# Mutating a Minibinder Against Beta-Crystallin A2

The surface of beta-crystallin A2 covered by this 64-residue minibinder consists mostly of loops, with contributions from strands and helices. It offers tyrosine and proline rings, exposed backbone groups and several long, charged side chains.

Target sequence: MSTDRERRSGPPRSAAKDLPMTSQHMESLGQFKIIVWEEENFQGKRSEFLMECPNVMERGFRKIRSIKVETGPWVGFEYPEYQGQQFILEKGDYPHWEAWSGNSGYRTDHLLSFRAIRCANHNDSKLTLYEGENFQGYKFELTDDYPSLQAMGWGSKEVASIRVHSGAWVAYQYPGYRGYQYILERDRQNGEFRKYSEYSTQAHTSQIQSIRRVQH

Starting binder sequence: GKRVRVKLLSVEIYKQYLANKKSTLYNFKIDVYDFDTGKTTKRDLFIMLDKDGKILFIIIVKQQ

The two are predicted to dock like this:
Amino acid sequence: MSTDRERRSGPPRSAAKDLPMTSQHMESLGQFKIIVWEEENFQGKRSEFLMECPNVMERGFRKIRSIKVETGPWVGFEYPEYQGQQFILEKGDYPHWEAWSGNSGYRTDHLLSFRAIRCANHNDSKLTLYEGENFQGYKFELTDDYPSLQAMGWGSKEVASIRVHSGAWVAYQYPGYRGYQYILERDRQNGEFRKYSEYSTQAHTSQIQSIRRVQH
Amino acid sequence: GKRVRVKLLSVEIYKQYLANKKSTLYNFKIDVYDFDTGKTTKRDLFIMLDKDGKILFIIIVKQQ
């Protein structure tokens, strides 16, 4: 119950002591629903998921070509077992693979695993970027969306380590929310990503030049 | 007055989804000539528009 990050009082003995949860926070804890189709524009074989899917091929799919997120958010992955490129999947319709992959540097129509993002709903979203691995060197603290980290004072194209204090975030390779996507969640690895390989599931680059909060 | 001259070199256009909404990112590559220093710097001007043409953000940065 009690966390000591903000000099607060003890465990859940009354409602007044607990942090109020928003309706979006309750939704992220209670109900997640995603619908996937084998063909574009919501055609062909379809299946509805209320929880993670580590391998769509075990459900008889050869590929996923369109997606509707009824309640989310979710993260999709290029390969089974949450490997490869990451794709943010927020509430709404994705009629073709370009809708979730965007203009990343690697074109693929593979999305073979996915899972819900359960910690995305925080009013005080906060994250720290570090120049060096293991939270060393120059640091930059974020509480908002940044379409260009350089424009706001981060002088590098790279980030070596990241501490997520609250919420869930999408970091992007290029300015303007483009390129590879890295989903960063307070509830995974205790929010601590000591080097590139701890937040990346794909090819070798640590470029992060824009970052935003995950939407519900 | 104006202390710089701006020259458009090229435009890159990326149609994408941002937070599950269609958007268009324009990356204008420009030269900025500073009359005081006599030097030219290359910059990127980023403008993102939603599907209705509303500006979501504008930023300018030095090219790397």
């Amino acid at each position: 119950m009690s966390t000591d990050r903000e000099r607060r009082s003890g465990p859940p003995r009354s409602a007044a002591k607990d942090l109020p949860m928003t309706s979006q926070h309750m939704e992220s804890l209670g109900q997640f629903k995603i619908i996937v189709w084998e063909e574009e524009n919501f055609q062909g074989k379809r299946s509805e998921f209320l929880m993670e899917c580590p391998n769509v091929m075990e459900r008889g799919f050869r590929k996923i070509r369109s997606i509707k997120v009824e309640t989310g958010p979710w993260v999709g992955f290029e390969y089974p077992e949450y490997q490869g490129q990451q794709f943010i999947l927020e509430k709404g319709d994705y009629p073709h693979w370009e809708a979730w992959s965007g203009n990343s540097g690697y074109r693929t129509d593979h999305l073979l695993s996915f899972r819900a993002i359960r910690c995305a709903n925080h009013n005080d979203s906060k994250l720290t970027l570090y120049e060096g691995e293991n939270f060393q060197g120059y640091k930059f603290e974020l509480t908002d969306d940044y379409p260009s980290l350089q424009a706001m004072g981060w002088g590098s194209k790279e980030v070596a380590s990241i501490r997520v204090h609250s919420g869930a975030w999408v970091a992007y390779q290029y300015p303007g929310y483009r390129g590879y996507q890295y989903i960063l969640e307070r509830d995974r690895q205790n929010g601590e990503f000591r080097k590139y390989s701890e937040y990346s599931t794909q090819a070798h680059t640590s470029q992060i030049q824009s970052i935003r909060r995950v939407q519900h | 007055g104006k202390r710089v001259r701006v020259k458009l070199l090229s435009v890159e256009i990326y149609k994408q989804y941002l937070a599950n909404k269609k958007s268009t990112l324009y990356n204008f590559k420009i030269d900025v000539y500073d009359f005081d220093t006599g030097k030219t710097t290359k910059r990127d001007l980023f403008i993102m528009l939603d599907k209705d043409g509303k500006i979501l953000f504008i930023i300018i940065v030095k090219q790397q």

The binder's first strand runs past the target's Asn103, Gly176, Tyr177 and Arg178, and the following loop meets target residues 90–94. Its second and third strands touch the target loop spanning Pro175 to Arg178, while its fourth extends along target residues 147–151.

Each design makes one mutation in the template, the best binder so far, which is initially the starting sequence. All structures and outcomes here are computed predictions, untested by experiment.

## 1. Ala19→Ile

The Ala19→Ile design is predicted to bind far worse than the template. Ala19 sits in a binder loop and only grazes the target's Glu90, Arg212 and Gln215. With isoleucine, the binder has no reliable modelled position on the target. Light contact need not mean spare room, and the larger side chain may crowd this spot.

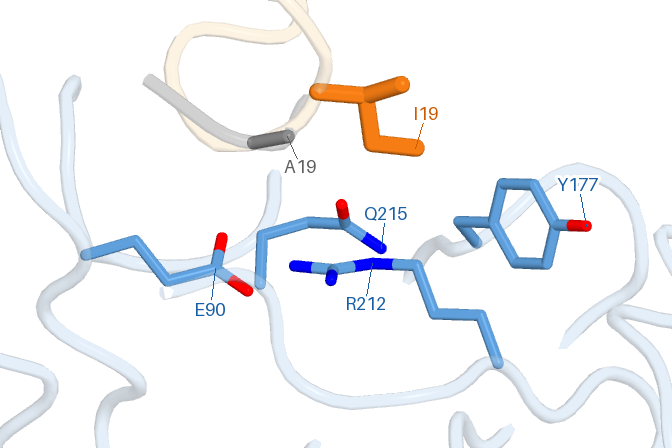
Ala19→Ile is shown with the old side chain in gray, the new one in orange, and target residues Glu90, Tyr177, Arg212 and Gln215 in blue. Only one of the repeated predictions is pictured each time, with dashes for its possible hydrogen bonds; only those that persist from model to model count as bonds in the text.

## 2. Ala19→Val

Ala19→Val is expected to hurt binding. Alanine's faint contacts with the target's Glu90, Arg212 and Gln215 again give way to an uncertain complex. Valine is one carbon smaller than isoleucine and costs less, which suggests that the penalty grows with size.

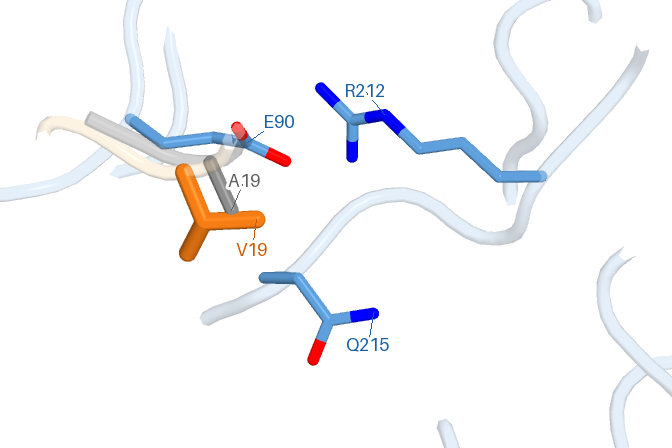
Ala19→Val appears beside target residues Glu90, Arg212 and Gln215.

## 3. Val61→Tyr

In the fourth strand, Val61→Tyr is predicted to impair binding. Valine rests against Gln150 and Ala151 in a target helix, whereas the mutant cannot be placed with confidence. A compact side chain may suit this helical surface better than a long phenolic one.

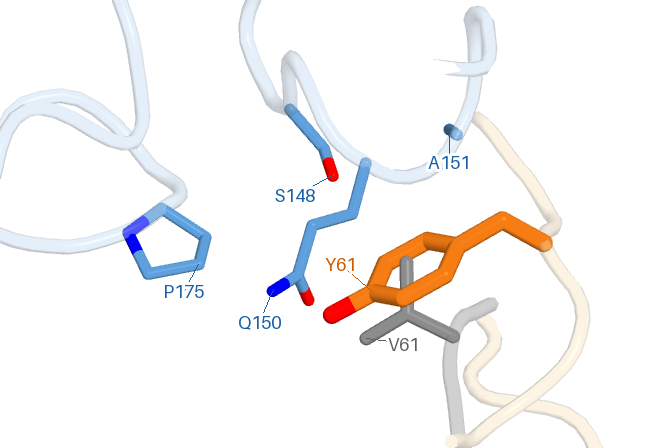
Val61→Tyr is drawn with target residues Ser148, Gln150, Ala151 and Pro175.

## 4. Phe57→Met

With Phe57→Met, the design is predicted to bind worse. The phenylalanine, also in the fourth strand, lies against the target's Pro147, Gly176 and Tyr177, and no dependable arrangement emerges with methionine. Aromatic rings often pair well with proline and tyrosine, so a flexible chain may be a poor substitute despite being hydrophobic.

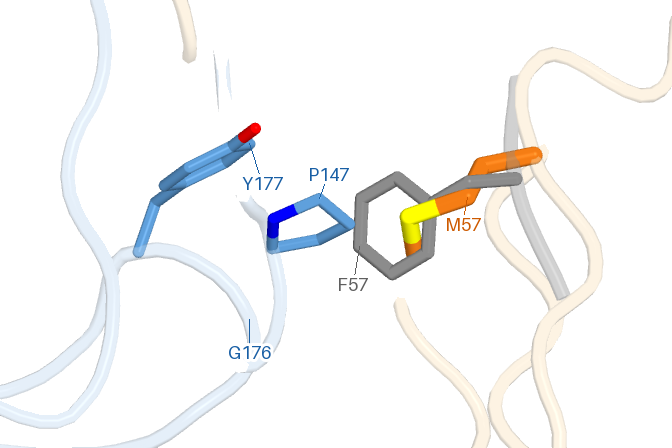
Phe57→Met is shown with target residues Pro147, Gly176 and Tyr177.

## 5. Leu25→Val

Leu25→Val, in the second strand, is expected to hurt. Leucine reaches the target's Gly176 and Arg178, but the mutant's contacts cannot be established. Valine keeps the hydrocarbon character and may simply be too short to span the gap.

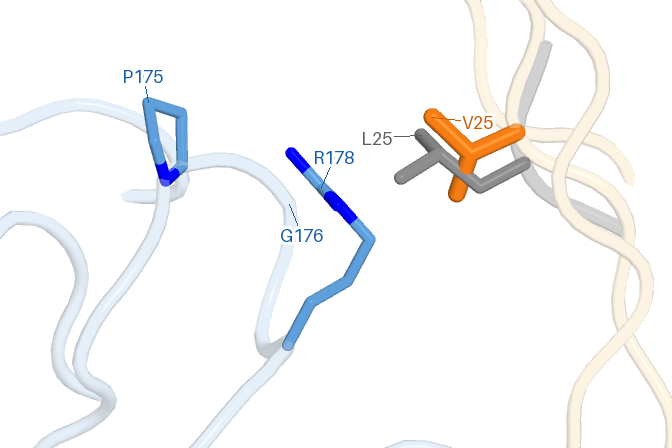
Leu25→Val appears near target residues Pro175, Gly176 and Arg178.

## 6. Asn20→Ile

The loop mutation Asn20→Ile is predicted to impair binding severely. Asparagine hydrogen-bonds to the backbone of the target's Lys91 and Asp93 and nestles against its Lys91, Gly92 and Tyr94. Isoleucine yields no convincing complex. The mutation both removes an amide and presses hydrophobic bulk toward polar backbone, and this design alone cannot separate those effects.

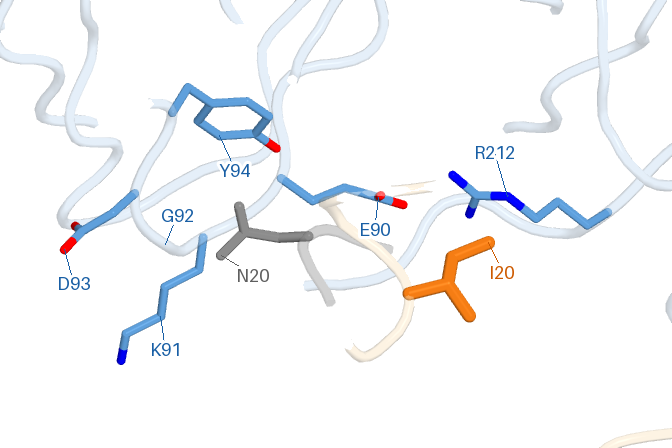
The Asn20→Ile variant is laid onto the template's pose, beside target residues 90–94 and Arg212.

## 7. Leu25→Ser

The design carrying Leu25→Ser is predicted to bind worse. Where leucine meets the target's Gly176 and Arg178, serine leaves the binder's placement in doubt. Both a polar and a nonpolar shorter residue fare poorly here, pointing to lost reach as a plausible common cause.

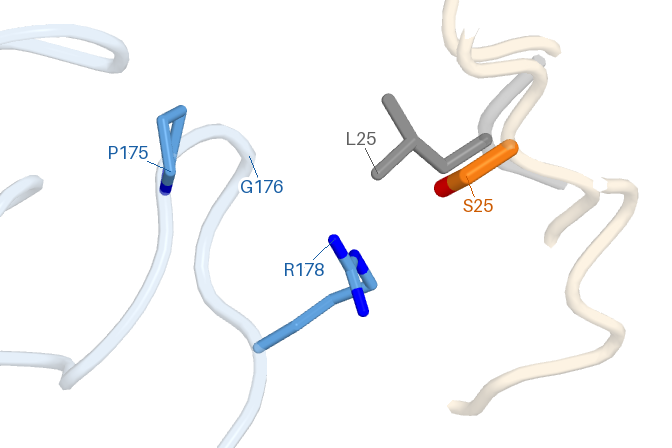
Leu25→Ser is drawn with target residues Pro175, Gly176 and Arg178.

## 8. Ile60→Leu

Ile60→Leu leaves predicted binding about the same. Either side chain, in the fourth strand, merely brushes the target's Ala151. Elsewhere, binder Gln16 gains contact with target Asn103 but loses its hydrogen bond to the backbone of target Tyr177. Backbone hydrogen bonds from binder Lys15 and Lys62 to target Asn103 and Gln150, respectively, also disappear. The contacts do not explain why these losses cost so little. The template keeps Ile60.

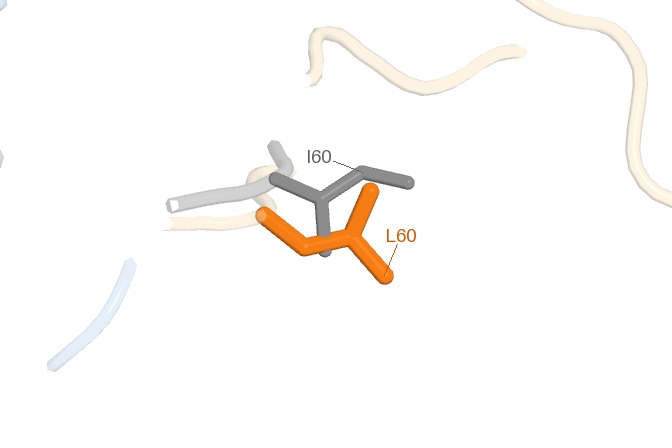
Ile60→Leu is shown with no target residue close enough to draw.

## 9. Ala19→Thr

Ala19→Thr is predicted to impair binding. Like alanine, threonine only skims the target's Glu90, Arg212 and Gln215, but neighboring binder Asn20 loses its hydrogen bond to the backbone of target Asp93. That loss may be a symptom of the loop shifting around a larger residue. Threonine resembles valine in shape, so size seems to matter more here than polarity.

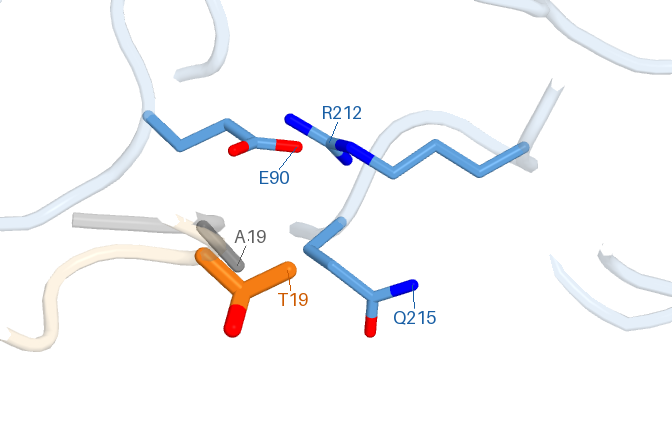
Ala19→Thr appears with target residues Glu90, Arg212 and Gln215.

## 10. Gln64→Asp

At the binder's C-terminus, Gln64→Asp is expected to make little difference. Glutamine leans on the target's Lys157, while aspartate holds no lasting target contact, despite a charge that could attract lysine. The original contact probably contributes little, as is common at mobile chain ends. Gln64 stays in the template.

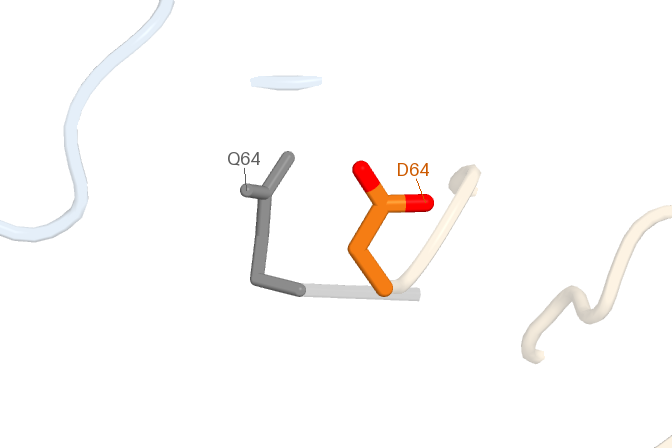
Gln64→Asp is shown with the old binder laid onto the new pose and no target residue near enough to draw.

## 11. Asn20→Leu

The Asn20→Leu design is predicted to bind much worse. Asparagine's hydrogen bonds and packing along target residues 91–94 give way to an unresolved interface. Leucine branches farther from the backbone than isoleucine yet fares similarly, suggesting that this site resists bulky hydrocarbon wherever the branch falls.

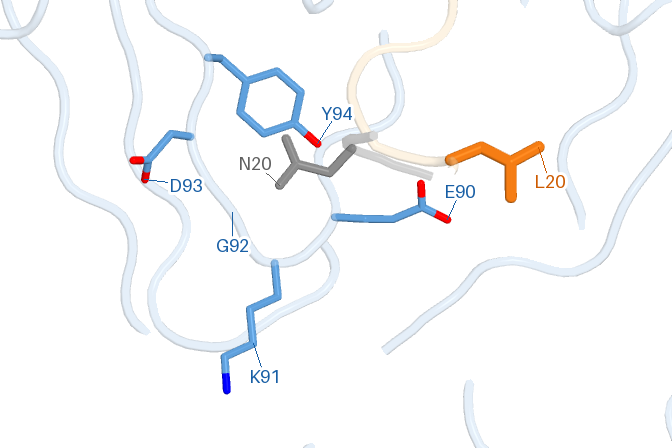
The Asn20→Leu variant is overlaid on the template's pose, with target residues Glu90 through Tyr94.

## 12. Gln16→Glu

Gln16→Glu, in the first strand, is expected to hurt binding greatly. Glutamine hydrogen-bonds to the backbone of the target's Gly176 and Tyr177, and the mutant finds no trustworthy fit. Glutamate has nearly the same shape, but its charged carboxylate cannot donate a hydrogen bond. A likely explanation is that the target's backbone carbonyls need a donor and repel the acid.

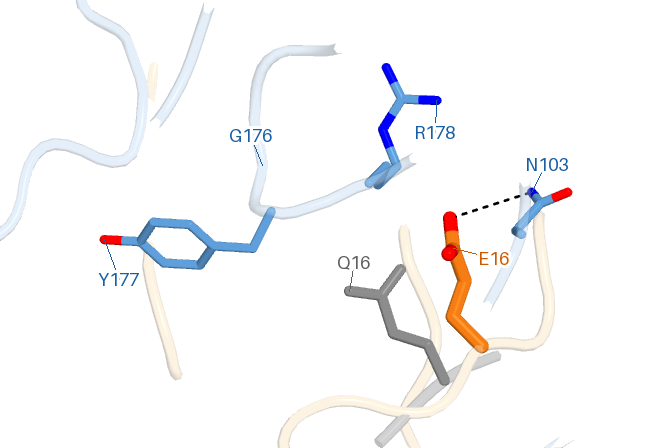
Gln16→Glu is drawn among target residues Asn103, Gly176, Tyr177 and Arg178.

## 13. Leu18→Phe

Leu18→Phe is predicted to impair binding. At this first-strand position, both residues press against the target's Tyr177 and Arg212, but with phenylalanine, binder Asn20 loses its hydrogen bond to the backbone of target Asp93. The ring gains no new partner, and its bulk may nudge the adjoining binder loop.

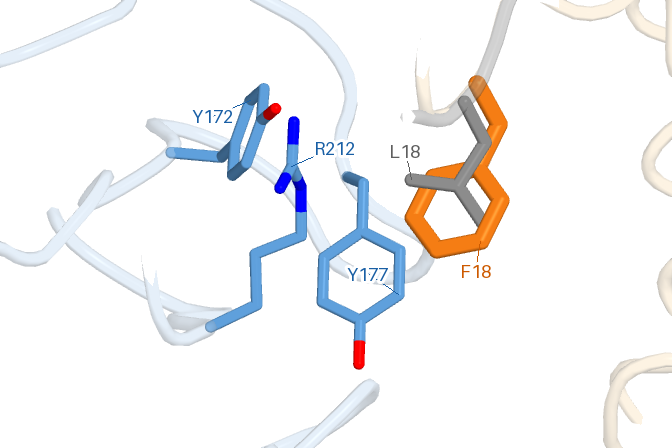
Leu18→Phe appears beside target residues Tyr172, Tyr177 and Arg212.

## 14. Leu18→Ile

Leu18→Ile is predicted to improve binding. Isoleucine meets the same target residues as leucine, Tyr177 and Arg212, so the contacts alone do not explain the gain. Side chains branched at the beta carbon favor strands, and isoleucine may steady this one or fit more snugly without adding volume. This design becomes the template.

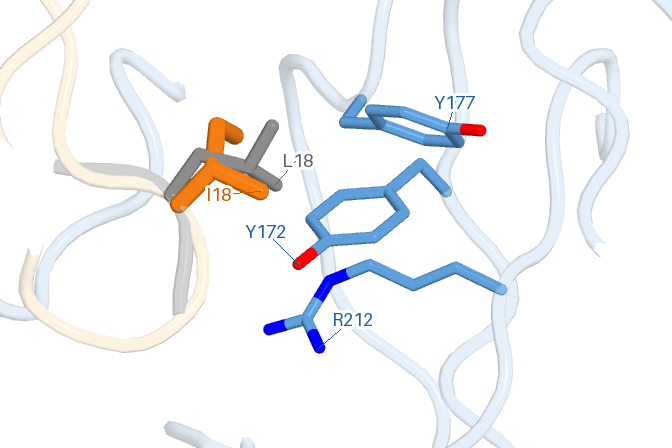
Leu18→Ile is shown with target residues Tyr172, Tyr177 and Arg212.

## 15. Asn20→Ala

Made in the Ile18 template, Asn20→Ala is expected to help. Here asparagine touches the target's Gly92 and Tyr94 and hydrogen-bonds to the backbone of target Asp93. Alanine gives up the bond but keeps the packing, and binder Tyr17 gains contact with target Pro95.

The amide therefore appears dispensable, and the penalties for isoleucine and leucine at position 20 more likely reflect their nonpolar bulk. A methyl group may let the loop settle more comfortably. Ala20 joins Ile18 in the template.

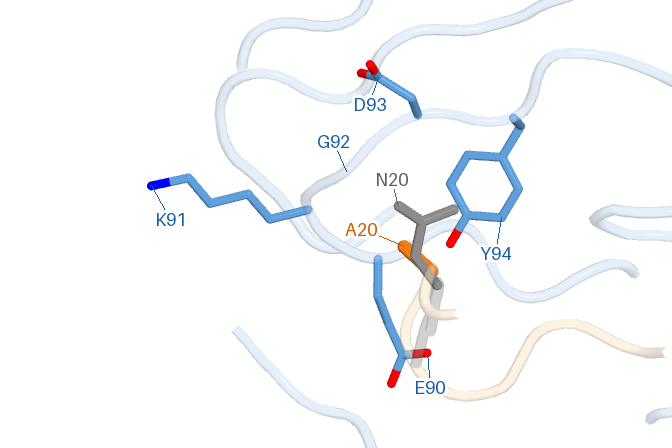
Asn20→Ala is drawn alongside target residues Glu90 through Tyr94.

## 16. Phe57→Tyr

With Phe57→Tyr, the design is predicted to bind worse than the updated template. Both rings contact the target's Pro147 and Tyr177, so no lost partner accounts for the result. The added hydroxyl may be costly to shield from water. Together with the methionine result, this suggests a preference for a wholly nonpolar ring.

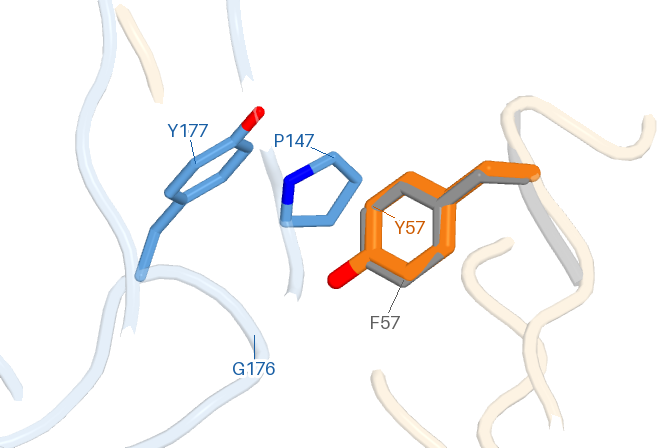
Phe57→Tyr appears with target residues Pro147, Gly176 and Tyr177.

## 17. Ala19→Tyr

Ala19→Tyr is predicted to impair binding sharply. In the current template, Ala19 hydrogen-bonds through its backbone to target Glu90 and rests against target Gln215. Tyrosine leaves no credible docked arrangement, consistent with the crowding inferred for isoleucine, valine and threonine at this position. The template keeps its alanine.

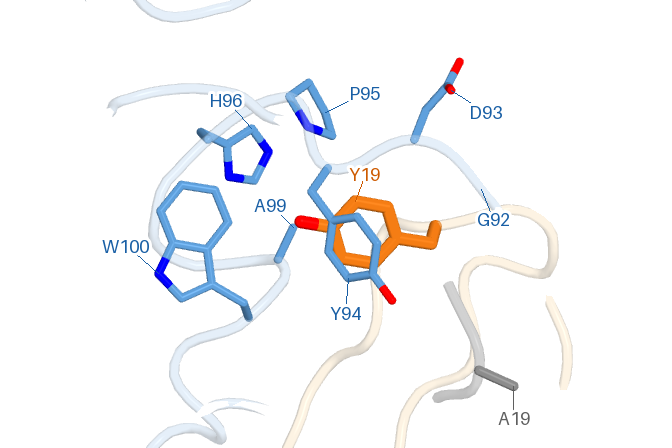
The Ala19→Tyr variant is laid onto the template's pose, with target residues 92–96, Ala99 and Trp100.

## The resulting binder

The best binder is design 15, which carries Leu18→Ile and Asn20→Ala. It is predicted to bind far better than the starting design, and its interface is modelled with confidence.

Final binder sequence: GKRVRVKLLSVEIYKQYIAAKKSTLYNFKIDVYDFDTGKTTKRDLFIMLDKDGKILFIIIVKQQ

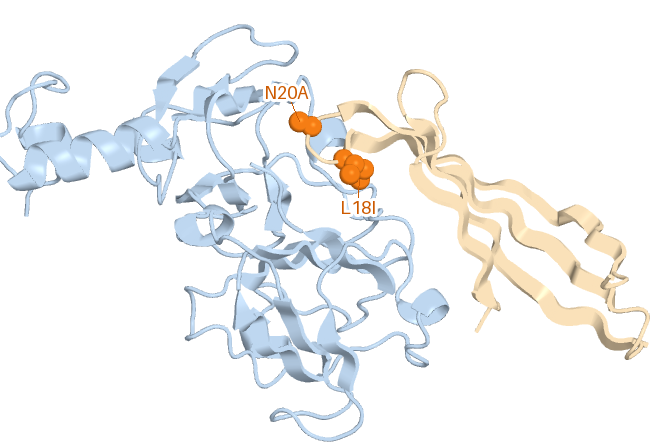
The whole final complex shows the target in pale blue and the binder in pale orange, with the side chains from Leu18→Ile and Asn20→Ala as orange spheres.

## What this target wants from a binder

The predictions favor an interface organized around the target's Gly176 and Tyr177. On the binder, that means a neutral amide at position 16 for hydrogen bonds to target backbone, isoleucine at 18, leucine's reach at 25 and a nonpolar aromatic ring at 57. Beside target residues 90–94, they favor small side chains, with alanine at binder positions 19 and 20. Against the target's Gln150 and Ala151, compact valine is preferred to tyrosine at binder position 61.

Binder residues Tyr14, Lys15, Tyr17, Phe46, Ile59 and Lys62 also make modelled contacts, but they are never mutated here, so their preferences remain open. Binder positions 60 and 64 each tolerate the one substitution tried.

The predictions argue against giving the binder an acid at 16, phenylalanine at 18, residues larger than alanine at 19, bulky hydrophobic residues at 20, shorter side chains at 25, or methionine or tyrosine at 57. Across this surface, they favor close matching of shape over added bulk.